Biochemist: The site mixes a few hydrophobic side chains with charged groups, amides and loop backbone. How does a small helical binder cover the oily parts without leaving polar groups buried and unpaired? The target is a DUF4158 domain-containing protein from an unclassified Streptomyces, possibly just one domain of it.

Target sequence: MARTPLDELVEHWTLLKDEQALVSGKRGVTRLGFAVLLKFYTQYGRFPRNRAQLPGEAVEFVARQVQVPASELESYDWTGRTAEALVQRAMRSRPRKVRTRKGGPVPPPTRCR

Starting minibinder, 79 residues: SSRAKKILEKLIKNISEQIKEEIKKGSSPEIIKQLFKQGEEYKEIYKEISGISSEEEIKKLYKTNPAFREFMEVFNKYQ

Structure prediction before any mutation:
Amino acid sequence: MARTPLDELVEHWTLLKDEQALVSGKRGVTRLGFAVLLKFYTQYGRFPRNRAQLPGEAVEFVARQVQVPASELESYDWTGRTAEALVQRAMRSRPRKVRTRKGGPVPPPTRCR
Amino acid sequence: SSRAKKILEKLIKNISEQIKEEIKKGSSPEIIKQLFKQGEEYKEIYKEISGISSEEEIKKLYKTNPAFREFMEVFNKYQ
């Protein structure tokens, strides 16, 4: 693995201050699972279907940040939807930018590619 | 990458502030030690991304980078 994965880890798998606040009330595998799903969802707009879709280096990087061993995810129930629902709720409640009053944060069509 | 370096600098600065706050609150030594460890990990990643490995480069980094200098000052004061 080259140094490019490390740059990508930092850019995409770092818990920012507001994201750390979202995980601060959770512990153990729940904290790690939530954090990993939050960052994956932030990048791809989707949830992983199983552990294999998560880069091992990304899980390790997140695990260090939340101080939960990455091995804890081996017991995580990937078929359950509770953590996914919690991530989606947290993402919807966060202000992302100044919004239009037209009912949602959508990019202008001419800027989406 | 330049963006990754900026993120790491902010993380190191935030850790330094968090350590100061936890010490003021009287938090357990285990919490303080974990924060120092996390900050050290961020510094190592920064050096790796930047290609910094020689003692001379590292010494210059502590002199010229505010995030590294602040972390060192916190470490020296509270270790």
């Amino acid at each position: 693995m080259a140094r490019t994965p490390l740059d990508e880890l930092v850019e995409h798998w770092t818990l920012l201050k507001d994201e750390q606040a979202l995980v601060s009330g959770k512990r153990g595998v729940t904290r790690l699972g939530f954090a990993v799903l939050l960052k994956f969802y932030t990048q791809y707009g989707r949830f992983p279907r199983n552990r294999a879709q998560l880069p091992g280096e990304a899980v390790e990087f997140v695990a260090r940040q939340v101080q939960v061993p990455a091995s804890e995810l081996e017991s995580y129930d990937w078929t359950g939807r509770t953590a996914e629902a919690l991530v989606q709720r947290a993402m919807r409640s966060r202000p992302r930018k100044v919004r239009t009053r037209k009912g949602g944060p959508v990019p202008p069509p001419t800027r989406c590619r | 990458s330049s963006r990754a370096k900026k993120i790491l600098e902010k993380l190191i600065k935030n850790i330094s502030e968090q350590i100061k706050e936890e010490i003021k609150k009287g938090s357990s030594p285990e919490i303080i030690k974990q924060l120092f460890k996390q900050g050290e990990e961020y510094k190592e990643i920064y050096k790796e991304i930047s290609g910094i490995s020689s003692e001379e480069e590292i010494k210059k980094l502590y002199k010229t980078n505010p995030a590294f200098r602040e972390f060192m000052e916190v470490f020296n004061k509270y270790q």

Structural biologist: Every structure here is computed, and every verdict on binding is a prediction rather than a measurement.

Biochemist: The first trial is Gly51Leu, in a binder loop. What does the glycine touch?

Structural biologist: Nothing we can assign, since the starting design has no reliable placement on the target. Predicted affinity falls with leucine. The variant is also unplaced, so contacts offer no explanation.

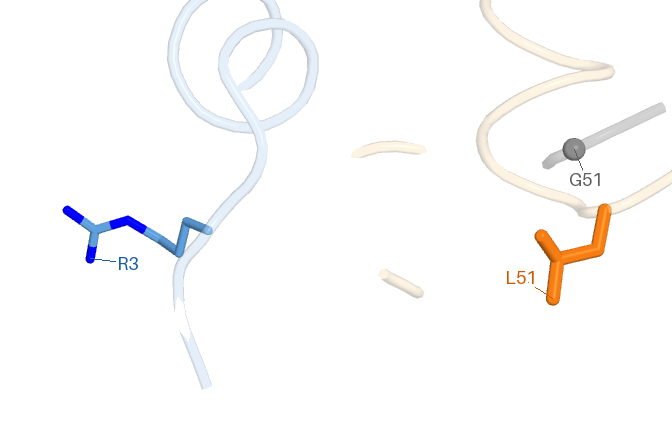
Gly51Leu near target Arg3, with the old side chain gray, the new one orange and target residues blue. Dashes in these pictures mark polar contacts in a single prediction; the text follows the consensus of the predictions, so the two can differ.

Biochemist: What about Arg3Pro/Ala4Pro/Ile49Lys, across the binder's first and second helices?

Structural biologist: None of these has an established partner, and the combination is predicted to impair binding. Docking remains uncertain. Prolines can disrupt a helix and lysine replaces a hydrophobe with a charge, but their effects cannot be separated.

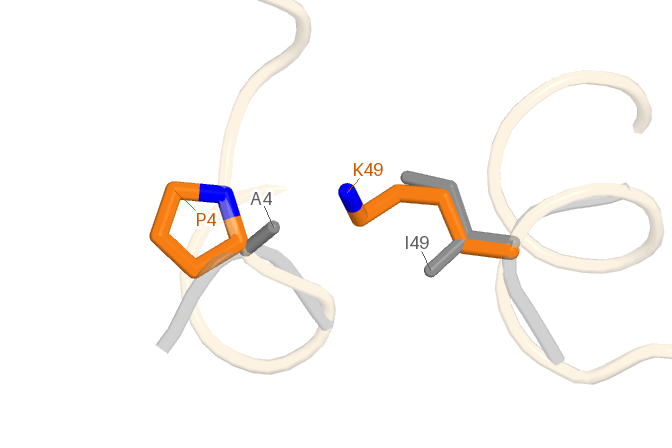
Ile49Lys and Ala4Pro, with the old binder laid onto the new pose and no target residue close enough to draw.

Biochemist: And Glu41Phe, in the second helix?

Structural biologist: The glutamate likewise has no defined contacts. Predicted affinity rises, and this becomes the working design. The binder now settles into a credible pose, with Phe41 against target Phe61 and Arg64. The ring probably supplies an anchor, covering both its aromatic neighbor and the arginine's flank.

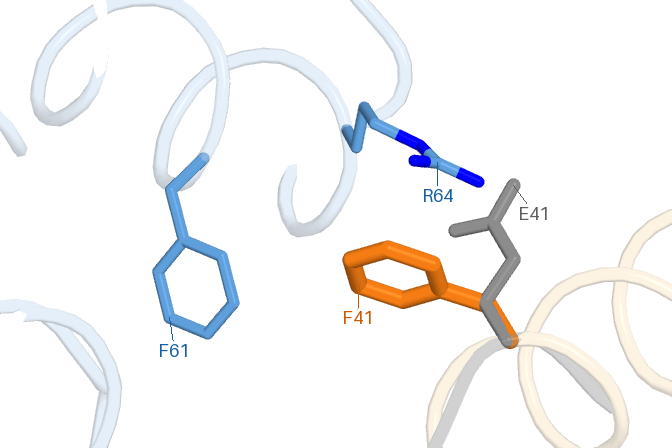
Glu41Phe with target Phe61 and Arg64.

Biochemist: How does Ile49His fare?

Structural biologist: Ile49 rests against target Leu6, and replacing it is predicted to impair binding. Histidine still reaches Leu6, though binder Glu48 leaves that leucine and pairs with target Arg64. Binder Gln38 and Tyr42 gain contact with target Gln20 and Thr14, respectively. Despite these gains, a polar ring may be a poor partner for leucine.

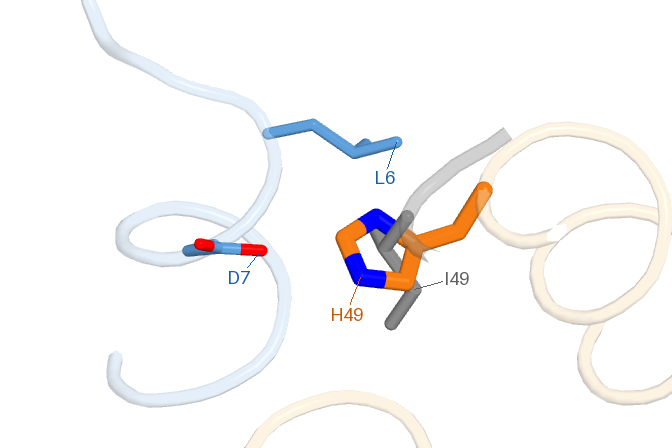
Ile49His with target Leu6 and Asp7.

Biochemist: What happens with Gln38Glu?

Structural biologist: The glutamine hydrogen-bonds to the backbone of target Gln65. Predicted affinity falls. Glutamate only grazes target Arg64, Gln65 and Gln67, and binder Ser1 loses its backbone hydrogen bond to target Asp7. A carboxylate cannot donate a hydrogen bond as the amide can, and may be costly to shield from water without a partner.

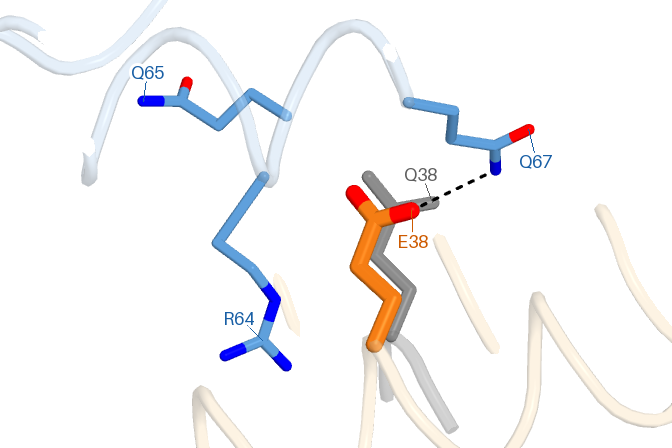
Gln38Glu with target Arg64, Gln65 and Gln67.

Biochemist: Take Ile7Ser/Phe41Ile/Glu48Tyr. What do the old residues cover?

Structural biologist: Ile7 lies on target Val10 and Thr14, Phe41 on Phe61 and Arg64, and Glu48 on Leu6. Predicted affinity falls sharply, and the binder no longer has a dependable pose. Losing the ring and a first-helix hydrophobe together is a plausible cause, although no single substitution can be blamed.

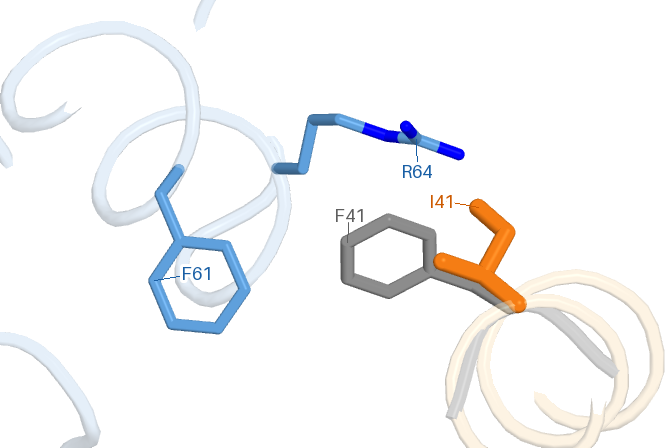
Phe41Ile with target Phe61 and Arg64, the variant laid onto the earlier design's pose.

Biochemist: What does Ala4Leu do?

Structural biologist: Ala4 sits against target Val10. The substitution is predicted to impair binding severely, and the docking becomes uncertain again. I infer that the helix passes too close to the target here to accommodate a larger side chain.

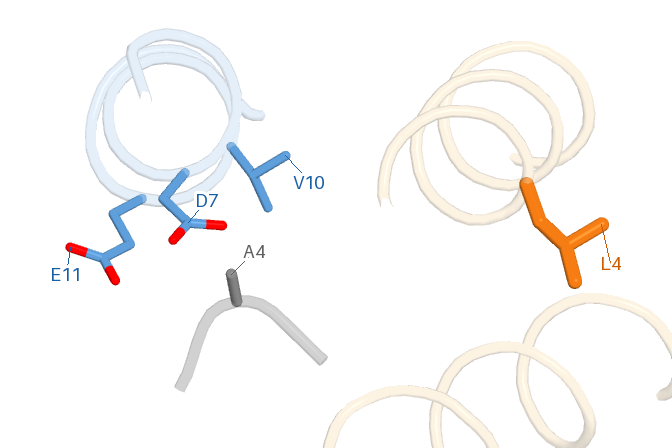
Ala4Leu with target Asp7, Val10 and Glu11, the variant laid onto the earlier design's pose.

Biochemist: And Ile49Val?

Structural biologist: The isoleucine, again, contacts target Leu6. Predicted affinity rises substantially, so Val49 joins Phe41 in the working design. Valine keeps the Leu6 contact, while the backbone of binder Gln34 gains a hydrogen bond to target Gln67. Considering histidine too, this spot seems to suit a compact hydrophobe that lets the helix seat well, though the contacts hardly explain so large a gain.

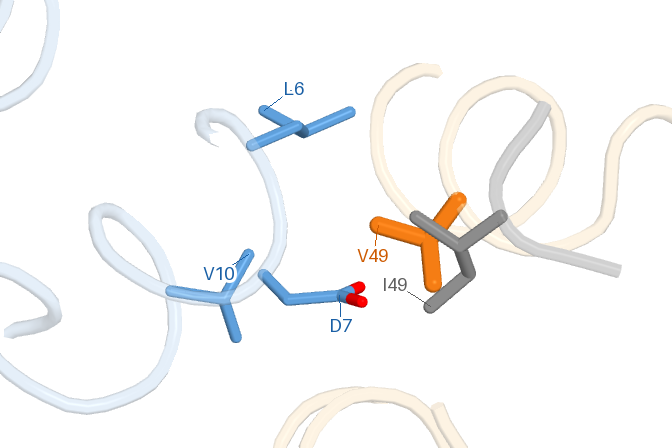
Ile49Val with target Leu6, Asp7 and Val10.

Biochemist: Next comes Leu11Asn/Asn14Asp/Glu48Lys.

Structural biologist: Leu11 only brushes target residues Thr14 through Lys17 and Gln20. Asn14 skims target Lys17, and Glu48 leans on Leu6. The set is predicted to improve binding, and all three enter the working design.

Asn11 hydrogen-bonds to the backbone of target Leu15, Asp14 lies against Lys17, and Lys48 retains the Leu6 contact. Binder Gln38 gains hydrogen bonds to target Gln20 and the Gln65 backbone, while binder Tyr42 meets Thr14. An amide plausibly suits exposed loop backbone better than leucine does, but the credit belongs to the group.

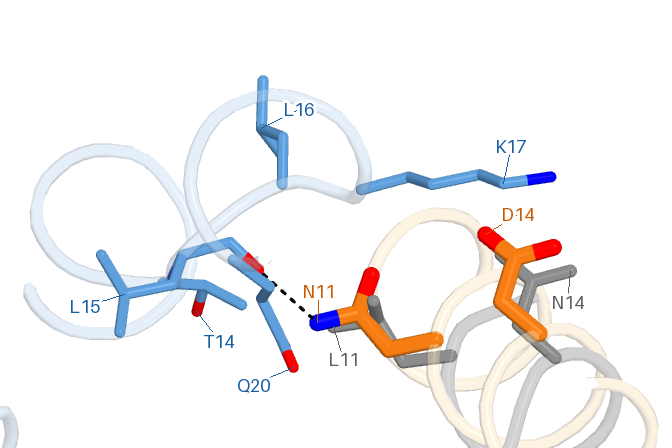
Leu11Asn and Asn14Asp with target Thr14, Leu15, Leu16, Lys17 and Gln20.

Biochemist: What about Leu8Phe/Lys37His/Tyr42Thr?

Structural biologist: Leu8 touches target Val10, and Lys37 touches Gln67. Tyr42 packs against target Thr14 and Gln65 and hydrogen-bonds to Gln20 and Gln65. Predicted affinity falls steeply, and the pose shifts.

Phe8 stays on Val10, and His37 contacts Gln65 and Gln67 and bonds to the Arg64 backbone, but Thr42 has no lasting partner. Binder Ile7 leaves target Thr14, and binder Arg3 approaches the target's own Arg3, bringing like charges together. Losing tyrosine probably contributes, though the other two substitutions may also matter.

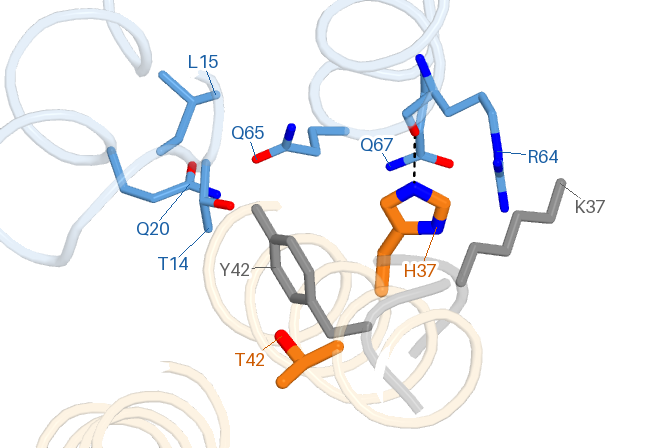
Tyr42Thr and Lys37His with target Thr14, Leu15, Gln20, Arg64, Gln65 and Gln67.

Biochemist: Does Glu30Asn change anything?

Structural biologist: Glu30, in the second helix, makes no persistent target contact. Predicted affinity is essentially unchanged, so the working design keeps glutamate. Asparagine finds no steady partner either, suggesting the position lies outside the interface.

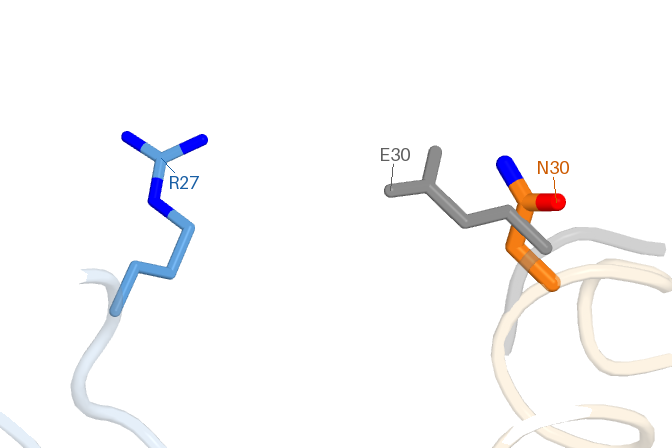
Glu30Asn with target Arg27.

Biochemist: And Tyr42Ala on its own?

Structural biologist: This removes the side chain linking target Thr14, Gln20 and Gln65, and it is predicted to impair binding. Alanine reaches none of them consistently. Binder Gln34 and Gln38 lose their bonds to target Gln67 and the Gln65 backbone, and binder Lys48 nears the similarly charged target Arg64. New contacts, binder Asn11 with Thr14 and Gln34 with Arg31, evidently fail to compensate. Tyrosine seems useful for combining a broad ring with a hydrogen-bonding tip, which threonine cannot do either.

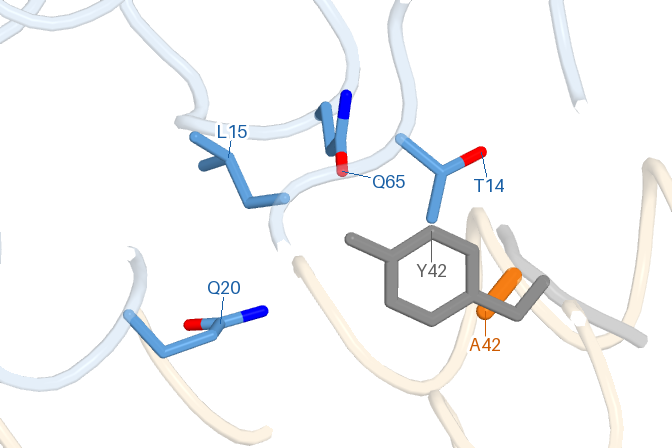
Tyr42Ala with target Thr14, Leu15, Gln20 and Gln65.

Biochemist: How about Asp14Leu/Gln34Ala/Lys48Leu?

Structural biologist: Asp14 contacts target Lys17, Lys48 contacts Leu6, and Gln34 both rests on Gln67 and bonds to it through its backbone. Predicted affinity holds about level, and the working design stands. Leu14 touches Lys17 and Gln20, Leu48 covers Leu6, and Ala34 keeps the backbone bond, which needs no particular side chain. The charges at 14 and 48 look dispensable, unless opposing effects cancel.

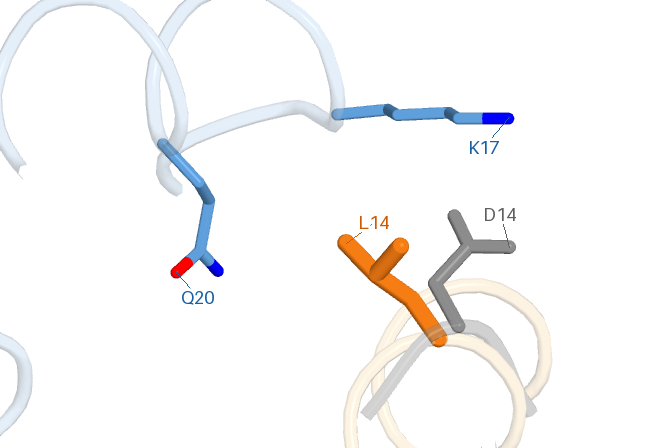
Asp14Leu with target Lys17 and Gln20.

Biochemist: What does Arg3Asn do in the binder?

Structural biologist: The arginine lies against target Glu11. The substitution is predicted to leave binding much as it is, and is not kept. Asparagine makes the same contact, so the opposite charges apparently contribute little here.

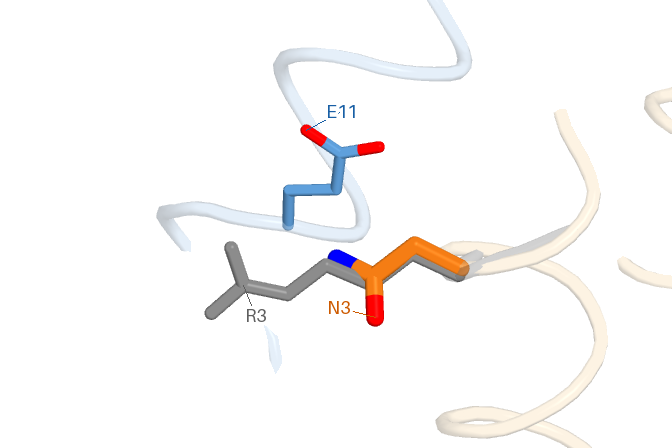
Arg3Asn with target Glu11.

Biochemist: And Gln38Ile?

Structural biologist: Gln38 now hydrogen-bonds to target Gln20 and the Gln65 backbone. Predicted affinity scarcely moves, so glutamine stays. Isoleucine packs against target Gln65 and Gln67, while binder Gln34 loses its Gln67 bond and Tyr42 its Thr14 contact. Packing may substitute for hydrogen bonding here, whereas glutamate supplied little of either.

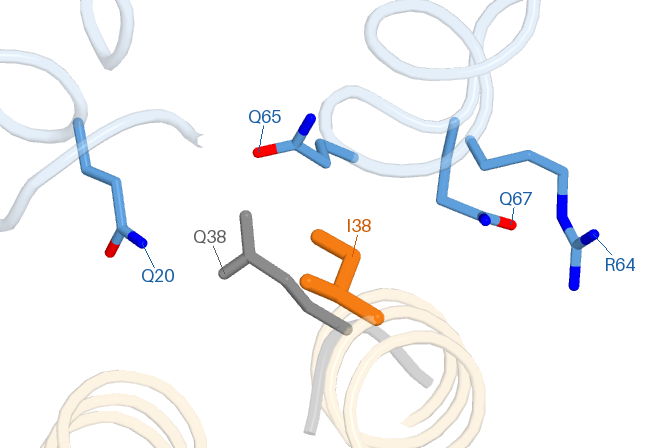
Gln38Ile with target Gln20, Arg64, Gln65 and Gln67.

Biochemist: What about Ser1Asn, at the binder's amino terminus?

Structural biologist: Ser1 touches target Asp7, bonds to it through its backbone, and also hydrogen-bonds to Glu11. Predicted affinity stays about the same, and the working design is unaltered. Asparagine merely grazes Asp7, so those bonds may be worth little at a flexible, water-exposed chain end.

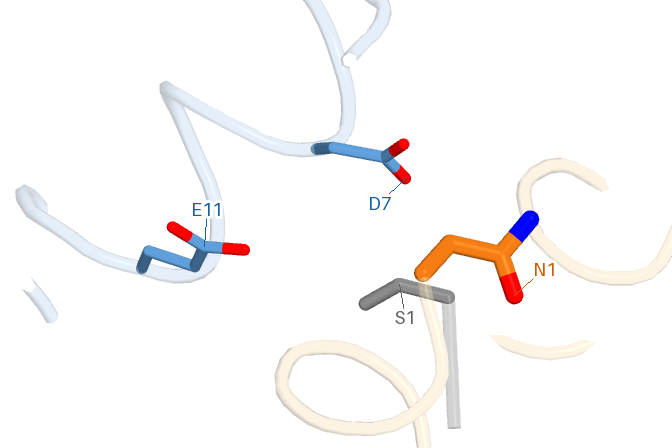
Ser1Asn with target Asp7 and Glu11.

Biochemist: And Leu8Gly?

Structural biologist: Leu8 covers target Val10, and predicted affinity falls without it. Glycine makes no sustained contact. Binder Tyr42 also loses target Thr14, and binder Ile45 loses Leu6. Removing the side chain probably loosens packing across both helices, and glycine may destabilize the first helix as well.

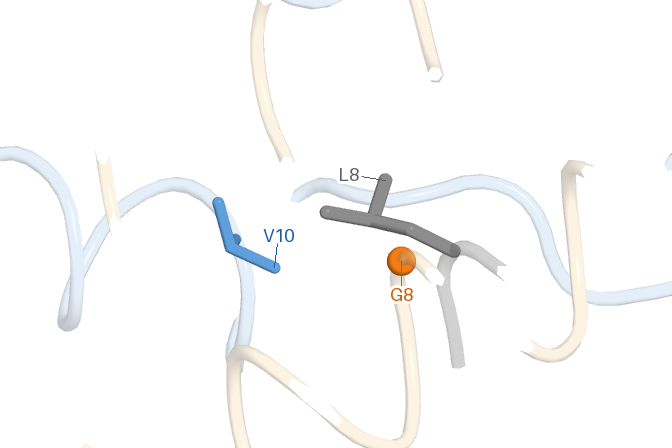
Leu8Gly with target Val10.

Biochemist: Which design comes out best overall?

Structural biologist: The one carrying Leu11Asn/Asn14Asp/Glu41Phe/Glu48Lys/Ile49Val. It has a confidently modelled interface and is predicted to bind far better than the start.

Its sequence is: SSRAKKILEKNIKDISEQIKEEIKKGSSPEIIKQLFKQGEFYKEIYKKVSGISSEEEIKKLYKTNPAFREFMEVFNKYQ

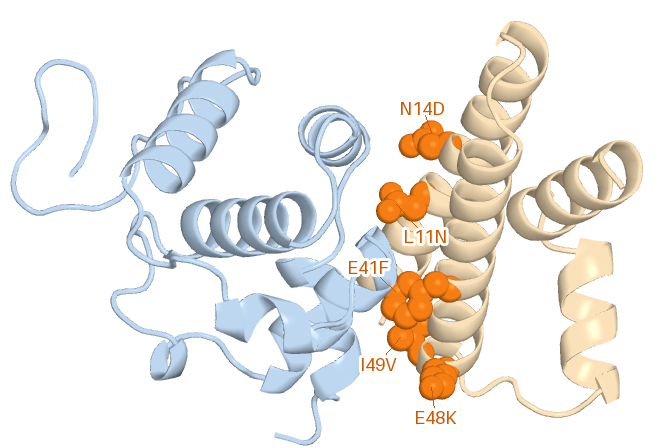
The whole final complex, target pale blue and binder pale orange, with side chains that differ from the start as orange spheres.

Biochemist: So what does this target want from a binder?

Structural biologist: The predictions favor a hydrophobic core bordered by hydrogen bonds. On the binder's second helix, that means an aromatic ring at 41 against target Phe61 and Arg64, tyrosine at 42 linking Thr14, Gln20 and Gln65, and a compact valine at 49 against Leu6. Binder Ile45 contacts target Leu6 and Phe61, and binder Glu44 forms a salt bridge with Arg64, though neither is tested.

On the first helix, they favor a small residue at 4 and a hydrophobe at 8, both against target Val10, with Ile7 packing alongside. Asn11 offers a bond to the target's Leu15 backbone, though its benefit is not isolated. Binder position 38 accepts glutamine or isoleucine, and positions 1, 3, 14, 30, 34 and 48 tolerate some change.

The predictions argue against bulk at 4, glycine at 8, glutamate at 38, a short side chain at 42 and histidine at 49.